# Designing a Minibinder for a DUF2313 Protein

The target is a DUF2313 domain-containing protein from Eubacteriales. Its binding site combines hydrophobic and polar side chains on strands with acidic residues on nearby loops and a helix.

Target sequence, possibly one domain of the protein: MENKQKPVERETRQLIQTYNVLLKSQIYAYFAKTQRDHFVGRTFKTLEKEKQIYIHQDLEMAAINEEAFKARNVGTLQAFWVLLDIMDQKEVDQHFLASKEEYPVRIVLCGEGEIYDILHVSENEVQVTNNLFTRKMTDDCGHIVIVEKPGYIHEIRIPDVLGFCTVKEGGEIEYYRNADG

Starting minibinder, 63 residues: ASKEIFMQLLNQLKGDIAILRKEDPKLAQKKIEQAKRLAAKFKKDFPNDPEAQQFLKDFYDFL

This is the structural model for those sequences.
Amino acid sequence: MENKQKPVERETRQLIQTYNVLLKSQIYAYFAKTQRDHFVGRTFKTLEKEKQIYIHQDLEMAAINEEAFKARNVGTLQAFWVLLDIMDQKEVDQHFLASKEEYPVRIVLCGEGEIYDILHVSENEVQVTNNLFTRKMTDDCGHIVIVEKPGYIHEIRIPDVLGFCTVKEGGEIEYYRNADG
Amino acid sequence: ASKEIFMQLLNQLKGDIAILRKEDPKLAQKKIEQAKRLAAKFKKDFPNDPEAQQFLKDFYDFL
């Protein structure tokens, strides 16, 4: 029991460092996949006491520091829920927060030799997104696109989209059929 | 995926492999095979890019 606590602490710190800020519930869900979620409560207390993370009590979020918490991005938080769902379906070997240059990609992952990215596209970003994907793209990446509502999915023109989805505040994901495909 | 994404993925695997060769050689071999598959995809997508060519040469030398 004690020997399994330290690896969870290390892995939790790594997750928060990778994504800068996550919901505590997302971290619980991550470890629940391997029945290690009962270590997470103590982990948050230890890492906060050691000043390795910042905990925002009211929003129940864990960040690398208060500045990272203030810079939190809803699209990235939603993308992490989609990542967790993909982990239920396939082995995910690597995942990371996309750099700003990869806009509108939020998370990149690799699983079973295939690369996927998770995009977040607001209604007012549809035209910019279409222009970016019309001009230059590679074919060796599966695209999963988060939208705020399904009403504008038909306007999004990204080739080879695997799926569109919405993500509710509690992490519930609803997938929609690609209307063009 | 962009050239930068391929290099980031392969660099992460390189770091993992360097550690695992000492600690868990069987898992290191699994990571090496994954890296080879990704490197092949990188070469396929960027066959004439000098930066990608040099990165891949250095990466295979590491393996």

All complexes of target and binder here are modeled, so structures and binding outcomes alike are predictions rather than measurements.

At the start, the binder's first helix lies against target Gln94, Phe96, Glu102, Val108 and Ile115. Its second helix meets target Asp93, Cys110, Glu114, Ile115 and Asp140. Each mutant is made from, and compared with, the best design so far, called the baseline.

## 1. Leu9 to His

Problem: What happens when binder Leu9, in the first helix, becomes His?

Solution: Predicted affinity falls sharply. Leu9 nestles against target Gln94, Phe96 and Ile115, whereas the mutant cannot be placed reliably. A polar ring probably suits this largely hydrophobic patch poorly.

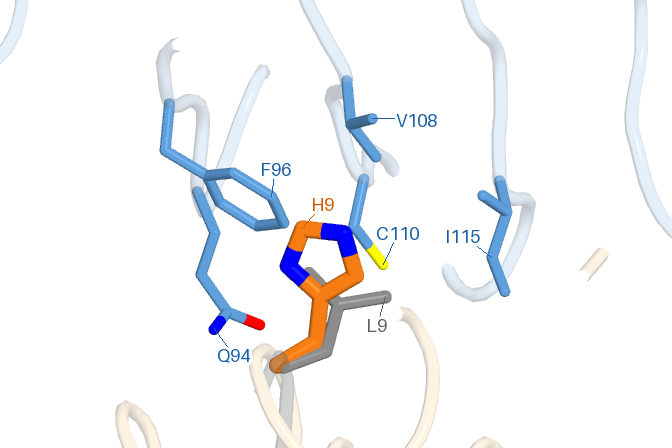
Binder Leu9 (gray) to His (orange), laid onto the baseline pose, with target residues including Gln94, Phe96 and Ile115 in blue. These views use one predicted model apiece and draw its polar contacts as dashes; a bond that most other predictions lack is treated as absent in the text.

## 2. Phe6 to Asp and Leu13 to Ile

Problem: How does the binder fare with Phe6 to Asp and Leu13 to Ile in its first helix?

Solution: It is predicted to bind far worse. In the baseline, Phe6 touches target Ile115 and Leu13 touches target Gln94, but the mutant has no dependable pose. Putting a charge against Ile115 could be costly, though neither mutation is tested alone.

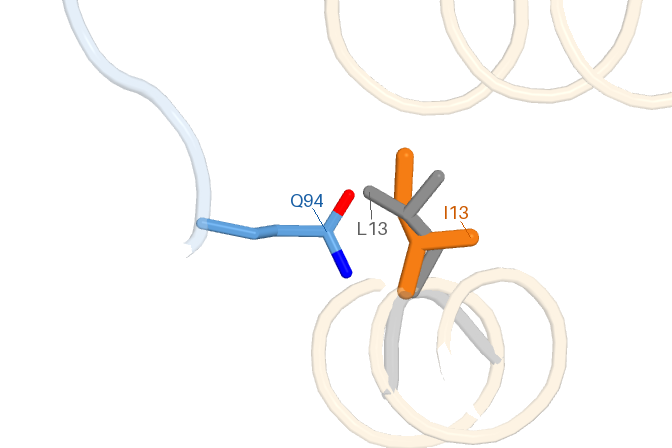
Binder Leu13 to Ile, overlaid on the baseline pose beside target Gln94.

## 3. Asp45 to Tyr

Problem: What does Asp45 to Tyr do in the binder's second helix?

Solution: It is expected to help, and this mutant becomes the baseline. Asp45 sits against target Asp140, acid beside acid. Tyr keeps the contact without the charge, which plausibly relieves repulsion. Elsewhere, binder Asp16 replaces Leu9 and Gln12 as the hydrogen-bond partner of target Gln94, and Leu9 reaches target Cys110.

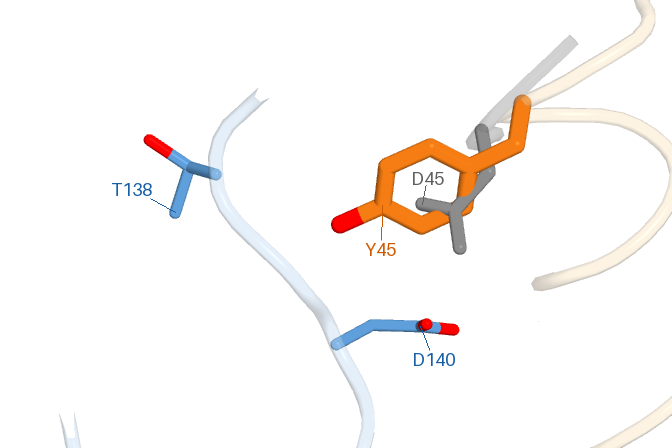
Binder Asp45 to Tyr, with target Thr138 and Asp140.

## 4. Gln8 to Lys

Problem: What follows from Gln8 to Lys in the binder's first helix?

Solution: Predicted affinity rises, and Lys8 joins Tyr45 in the baseline. Both Gln and Lys rest against target Phe96, so the contacts alone do not explain the gain. Lys may offer the ring a long hydrocarbon stem while its positive charge complements the acidic site.

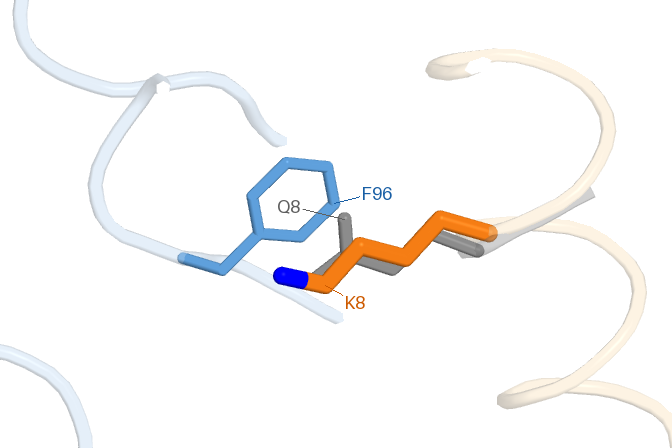
Binder Gln8 to Lys, with target Phe96.

## 5. Gln34 to Lys

Problem: How does Gln34 to Lys, in the binder's second helix, affect binding?

Solution: The mutant is predicted to bind much more weakly. Gln34 touches target Glu112, while Lys34 forms salt bridges with target Glu91 and Asp93. However, binder Lys31 loses its own bridge to Glu91 and its packing against Asp93, and binder Leu13 leaves target Cys110. The two lysines may compete for the same partners.

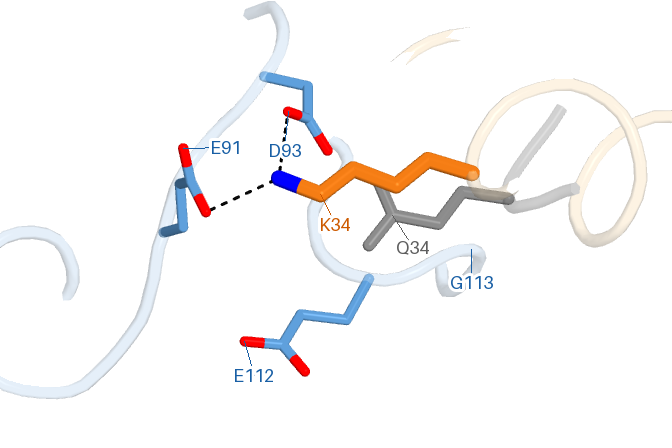
Binder Gln34 to Lys, with target Glu91, Asp93 and Glu112.

## 6. Ile5 to Leu and Arg37 to Tyr

Problem: What if the binder takes Ile5 to Leu in its first helix and Arg37 to Tyr in its second?

Solution: The pair is predicted to impair binding severely. Ile5 normally fits against target Glu102 and Val108, while Arg37 hydrogen-bonds to the backbone of target Glu112 and touches Gly113. The mutant's placement is too uncertain to show which change matters.

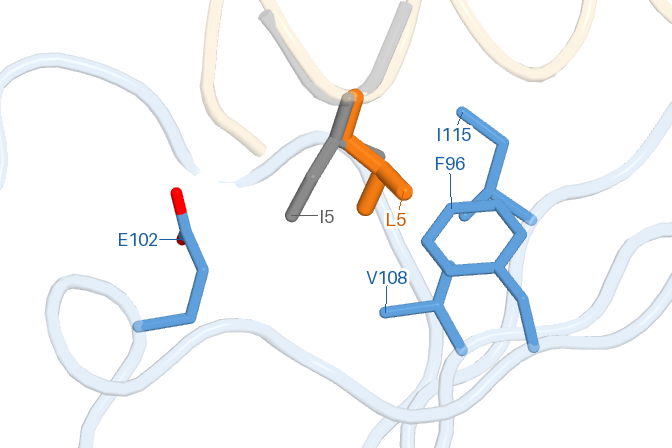
Binder Ile5 to Leu, overlaid on the baseline pose near target Phe96, Glu102 and Val108.

## 7. Lys30 to Ala and Arg37 to Lys

Problem: What is the effect of Lys30 to Ala with Arg37 to Lys, both in the binder's second helix?

Solution: Predicted affinity drops steeply. Ala30 gives up the salt bridge to target Glu91. Lys37 still touches target Gly113 but lacks arginine's hydrogen bond to the Glu112 backbone. Either loss could matter, and new hydrogen bonds from binder Gln12 and Gln34 apparently do not compensate.

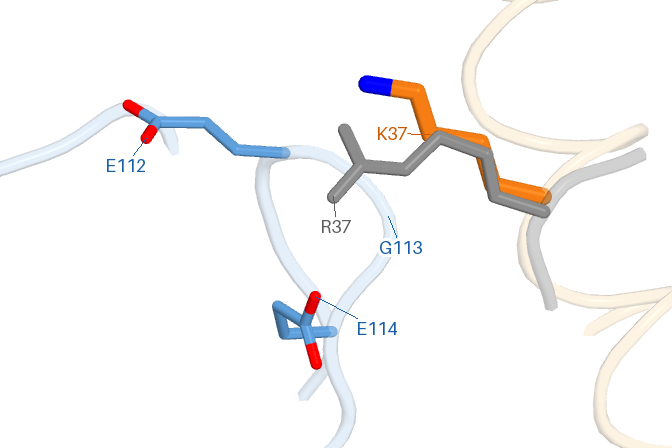
Binder Arg37 to Lys, with target Glu112, Gly113 and Glu114.

## 8. Phe46 to Val

Problem: What does Phe46 to Val do in the loop after the binder's second helix?

Solution: Predicted binding is essentially unchanged, and the baseline keeps Phe46. Neither side chain makes lasting contact with the target, which probably explains the tolerance. Nearby contacts reshuffle, with binder Lys41 gaining a salt bridge to target Asp140 as binder Tyr45 loses touch with that residue.

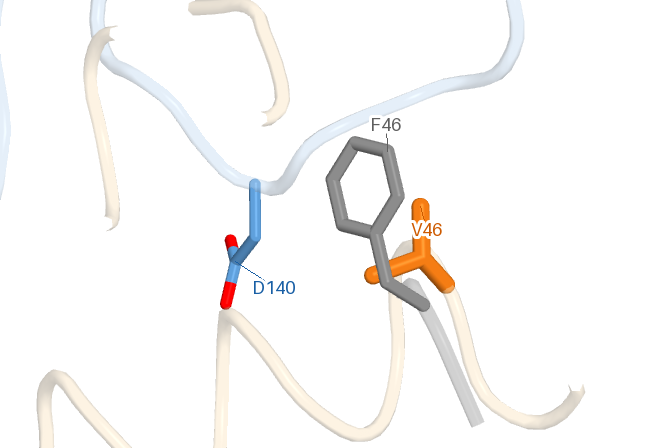
Binder Phe46 to Val, with target Asp140.

## 9. Lys8 to Asp

Problem: How does the binder respond to Lys8 to Asp in its first helix?

Solution: It is predicted to bind far worse. Asp8 still meets target Phe96, but binder Leu13 loses target Cys110. A short, negative side chain probably matches an aromatic ring in acidic surroundings less well than Lys does.

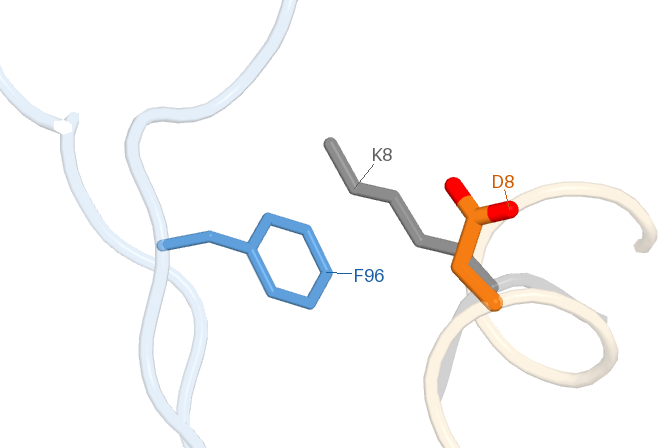
Binder Lys8 to Asp, with target Phe96.

## 10. Ala1 to Tyr

Problem: What comes of Ala1 to Tyr at the binder's N-terminus?

Solution: The mutation is expected to hurt greatly. Ala1 makes a backbone hydrogen bond with target Asp140, and with Tyr no trustworthy pose emerges. The large ring may not fit, though there are no contacts to confirm this.

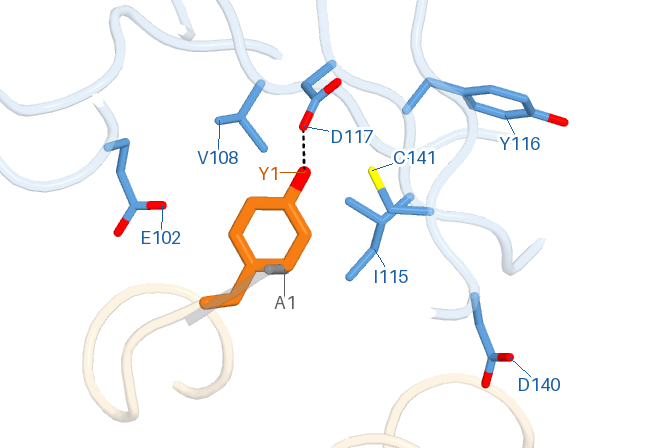
Binder Ala1 to Tyr, with target residues including Ile115, Asp117 and Asp140.

## 11. Lys8 to Gln and Tyr45 to Glu

Problem: What happens with Lys8 to Gln in the binder's first helix and Tyr45 to Glu in its second?

Solution: Predicted affinity falls a long way. Gln8 stays against target Phe96, but Glu45 trades tyrosine's packing on target Thr138, Asp139 and Asp140 for a negative charge near Asp140. Binder Glu4 also sits close to target Glu102, and binder Asp16 and Lys31 each lose a polar contact. Together, the mutations probably worsen the charge match.

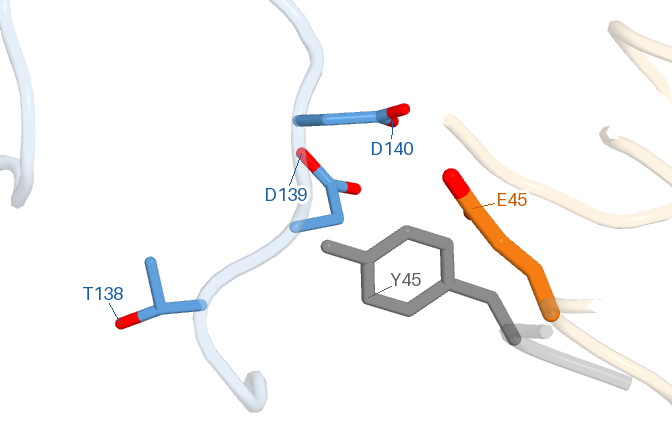
Binder Tyr45 to Glu, with target Thr138, Asp139 and Asp140.

## 12. Lys8 to Val

Problem: How does the hydrophobic mutation Lys8 to Val fare in the binder's first helix?

Solution: The mutant is predicted to bind much more weakly. Val8 still touches target Phe96, but binder Ala1 and Asp16 lose hydrogen bonds, and Leu13 parts from target Cys110. Hydrophobic contact alone seems insufficient here, and β-branched Val is also a poor helix former.

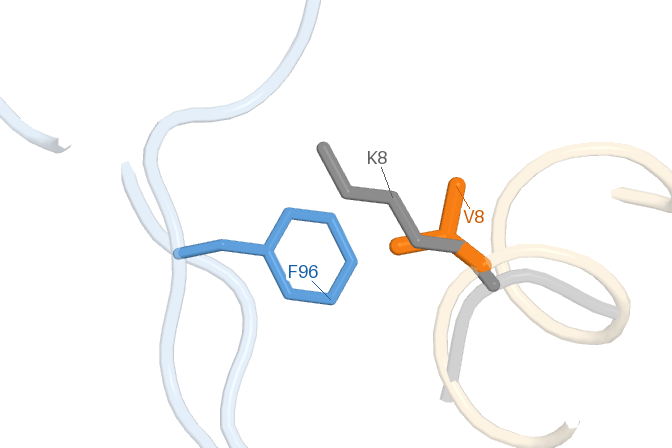
Binder Lys8 to Val, with target Phe96.

## 13. Lys8 to Glu

Problem: What does Lys8 to Glu do at the same binder position?

Solution: It is predicted to impair binding heavily. Contact with target Phe96 persists, and binder Leu9 gains target Val108 while binder Leu13 loses target Cys110. Glu is fairly long and comfortable in helices, so its charge is the likelier problem.

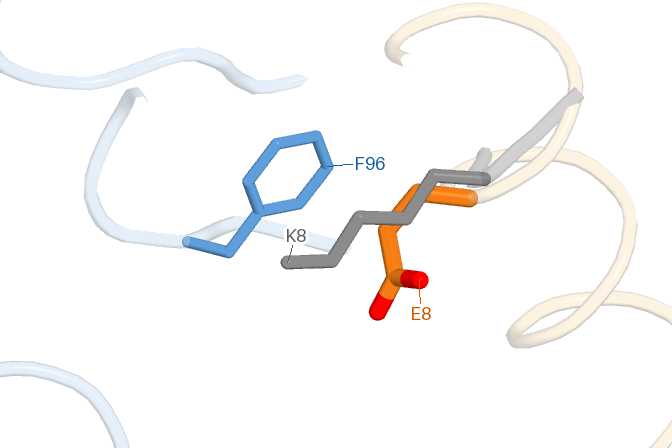
Binder Lys8 to Glu, with target Phe96.

## 14. Ile5 to Arg

Problem: What results from Ile5 to Arg in the binder's first helix?

Solution: Binding is predicted to be far worse. Like Ile5, Arg5 touches target Val108, and it adds salt bridges to target Glu102 and Asp117. Yet the binder shifts, and its Ser2 loses a hydrogen bond to Glu102. The new bridges seem to come at the expense of overall fit.

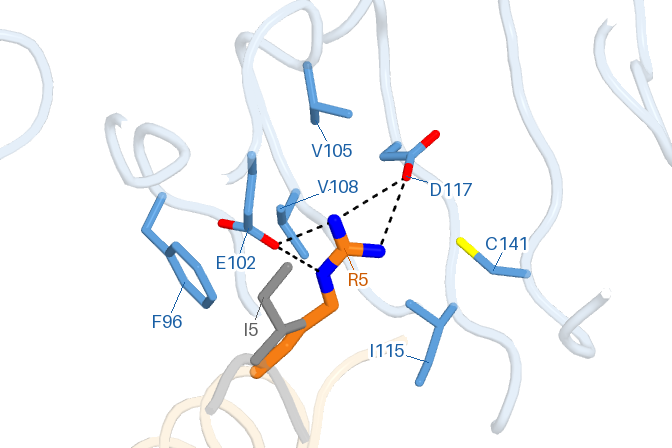
Binder Ile5 to Arg, with target residues including Glu102, Val108 and Asp117.

## 15. Lys8 to Thr

Problem: How does the binder do with Lys8 to Thr, a small polar residue, in its first helix?

Solution: This is expected to hurt considerably. Thr8 keeps the contact with target Phe96, but binder Leu13 again loses target Cys110, and binder Glu4 lies near the like-charged target Glu102. As with Val, losing length and positive charge may be responsible.

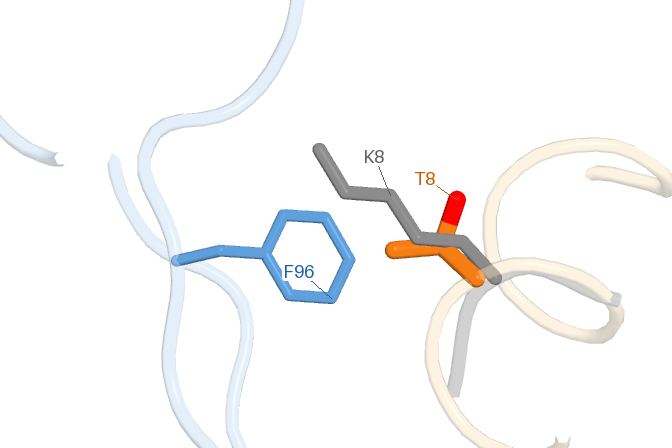
Binder Lys8 to Thr, with target Phe96.

## 16. Gln12 to Met and Tyr45 to Asp

Problem: What if the binder takes Gln12 to Met in its first helix and Tyr45 to Asp in its second?

Solution: The mutant is predicted to bind more tightly and becomes the baseline. Met12 covers target Gln94 and Phe96 as Gln did, but is more hydrophobic. Binder Ile5 gains contact with Phe96, and binder Leu38 with target Cys110 and Glu114. Asp45 gives up tyrosine's packing and returns a negative charge beside target Asp140. Since mutant 3 favors Tyr over Asp, Met12 may be offsetting a cost, but it is never tested alone.

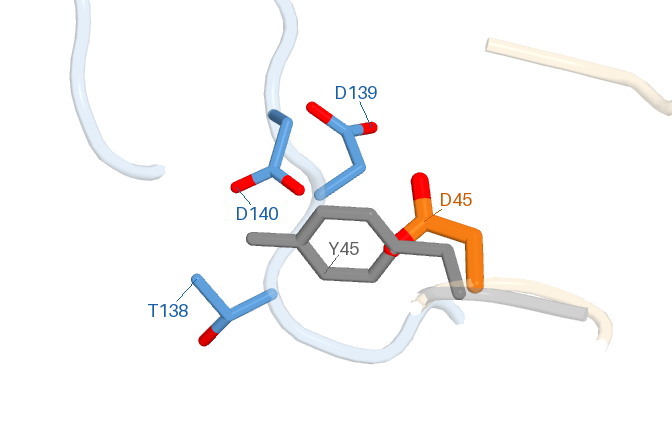
Binder Tyr45 to Asp, with target Thr138, Asp139 and Asp140.

## What the target wants from a binder

Mutant 16 is the best design overall and is predicted to bind far better than the start. With position 45 back to Asp, it differs only by Gln8 to Lys and Gln12 to Met.

Final sequence: ASKEIFMKLLNMLKGDIAILRKEDPKLAQKKIEQAKRLAAKFKKDFPNDPEAQQFLKDFYDFL

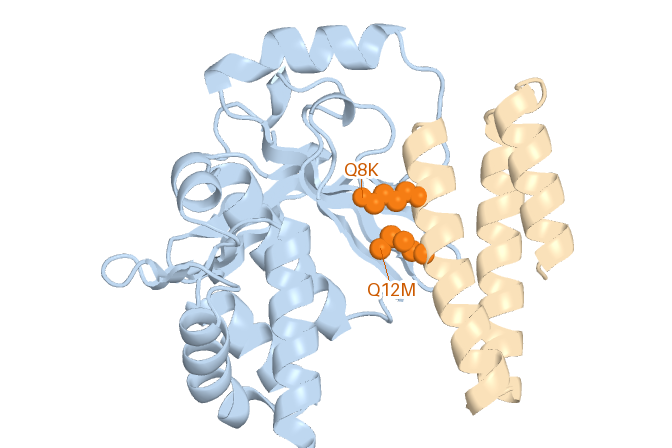
The final complex, with the target pale blue, the binder pale orange, and binder Lys8 and Met12 as orange spheres.

The predictions favor a hydrophobic center, in which binder Ile5, Phe6, Leu9, Met12, Leu13 and Leu38 cover target Phe96, Val108, Cys110 and Ile115. At binder position 8, they prefer long, positive Lys to every alternative tried.

Around that center, the favored design pairs binder Lys30, Lys31, Lys41 and Lys44 with target Glu91, Asp93, Glu114 and Asp140. Binder Ser2, Asp16 and Arg37 hydrogen-bond to target Glu102, Gln94 and the Glu112 backbone, respectively. Binder position 46 tolerates Val, and position 45 favors Tyr over Asp as a single change, although Tyr45 is untested alongside Met12.

The predictions argue against giving the binder His at 9, Arg at 5, Tyr at 1, Lys at 34, or an acidic or β-branched residue at 8. They favor positive charge toward this acidic site only where it preserves the pose and the existing salt bridges.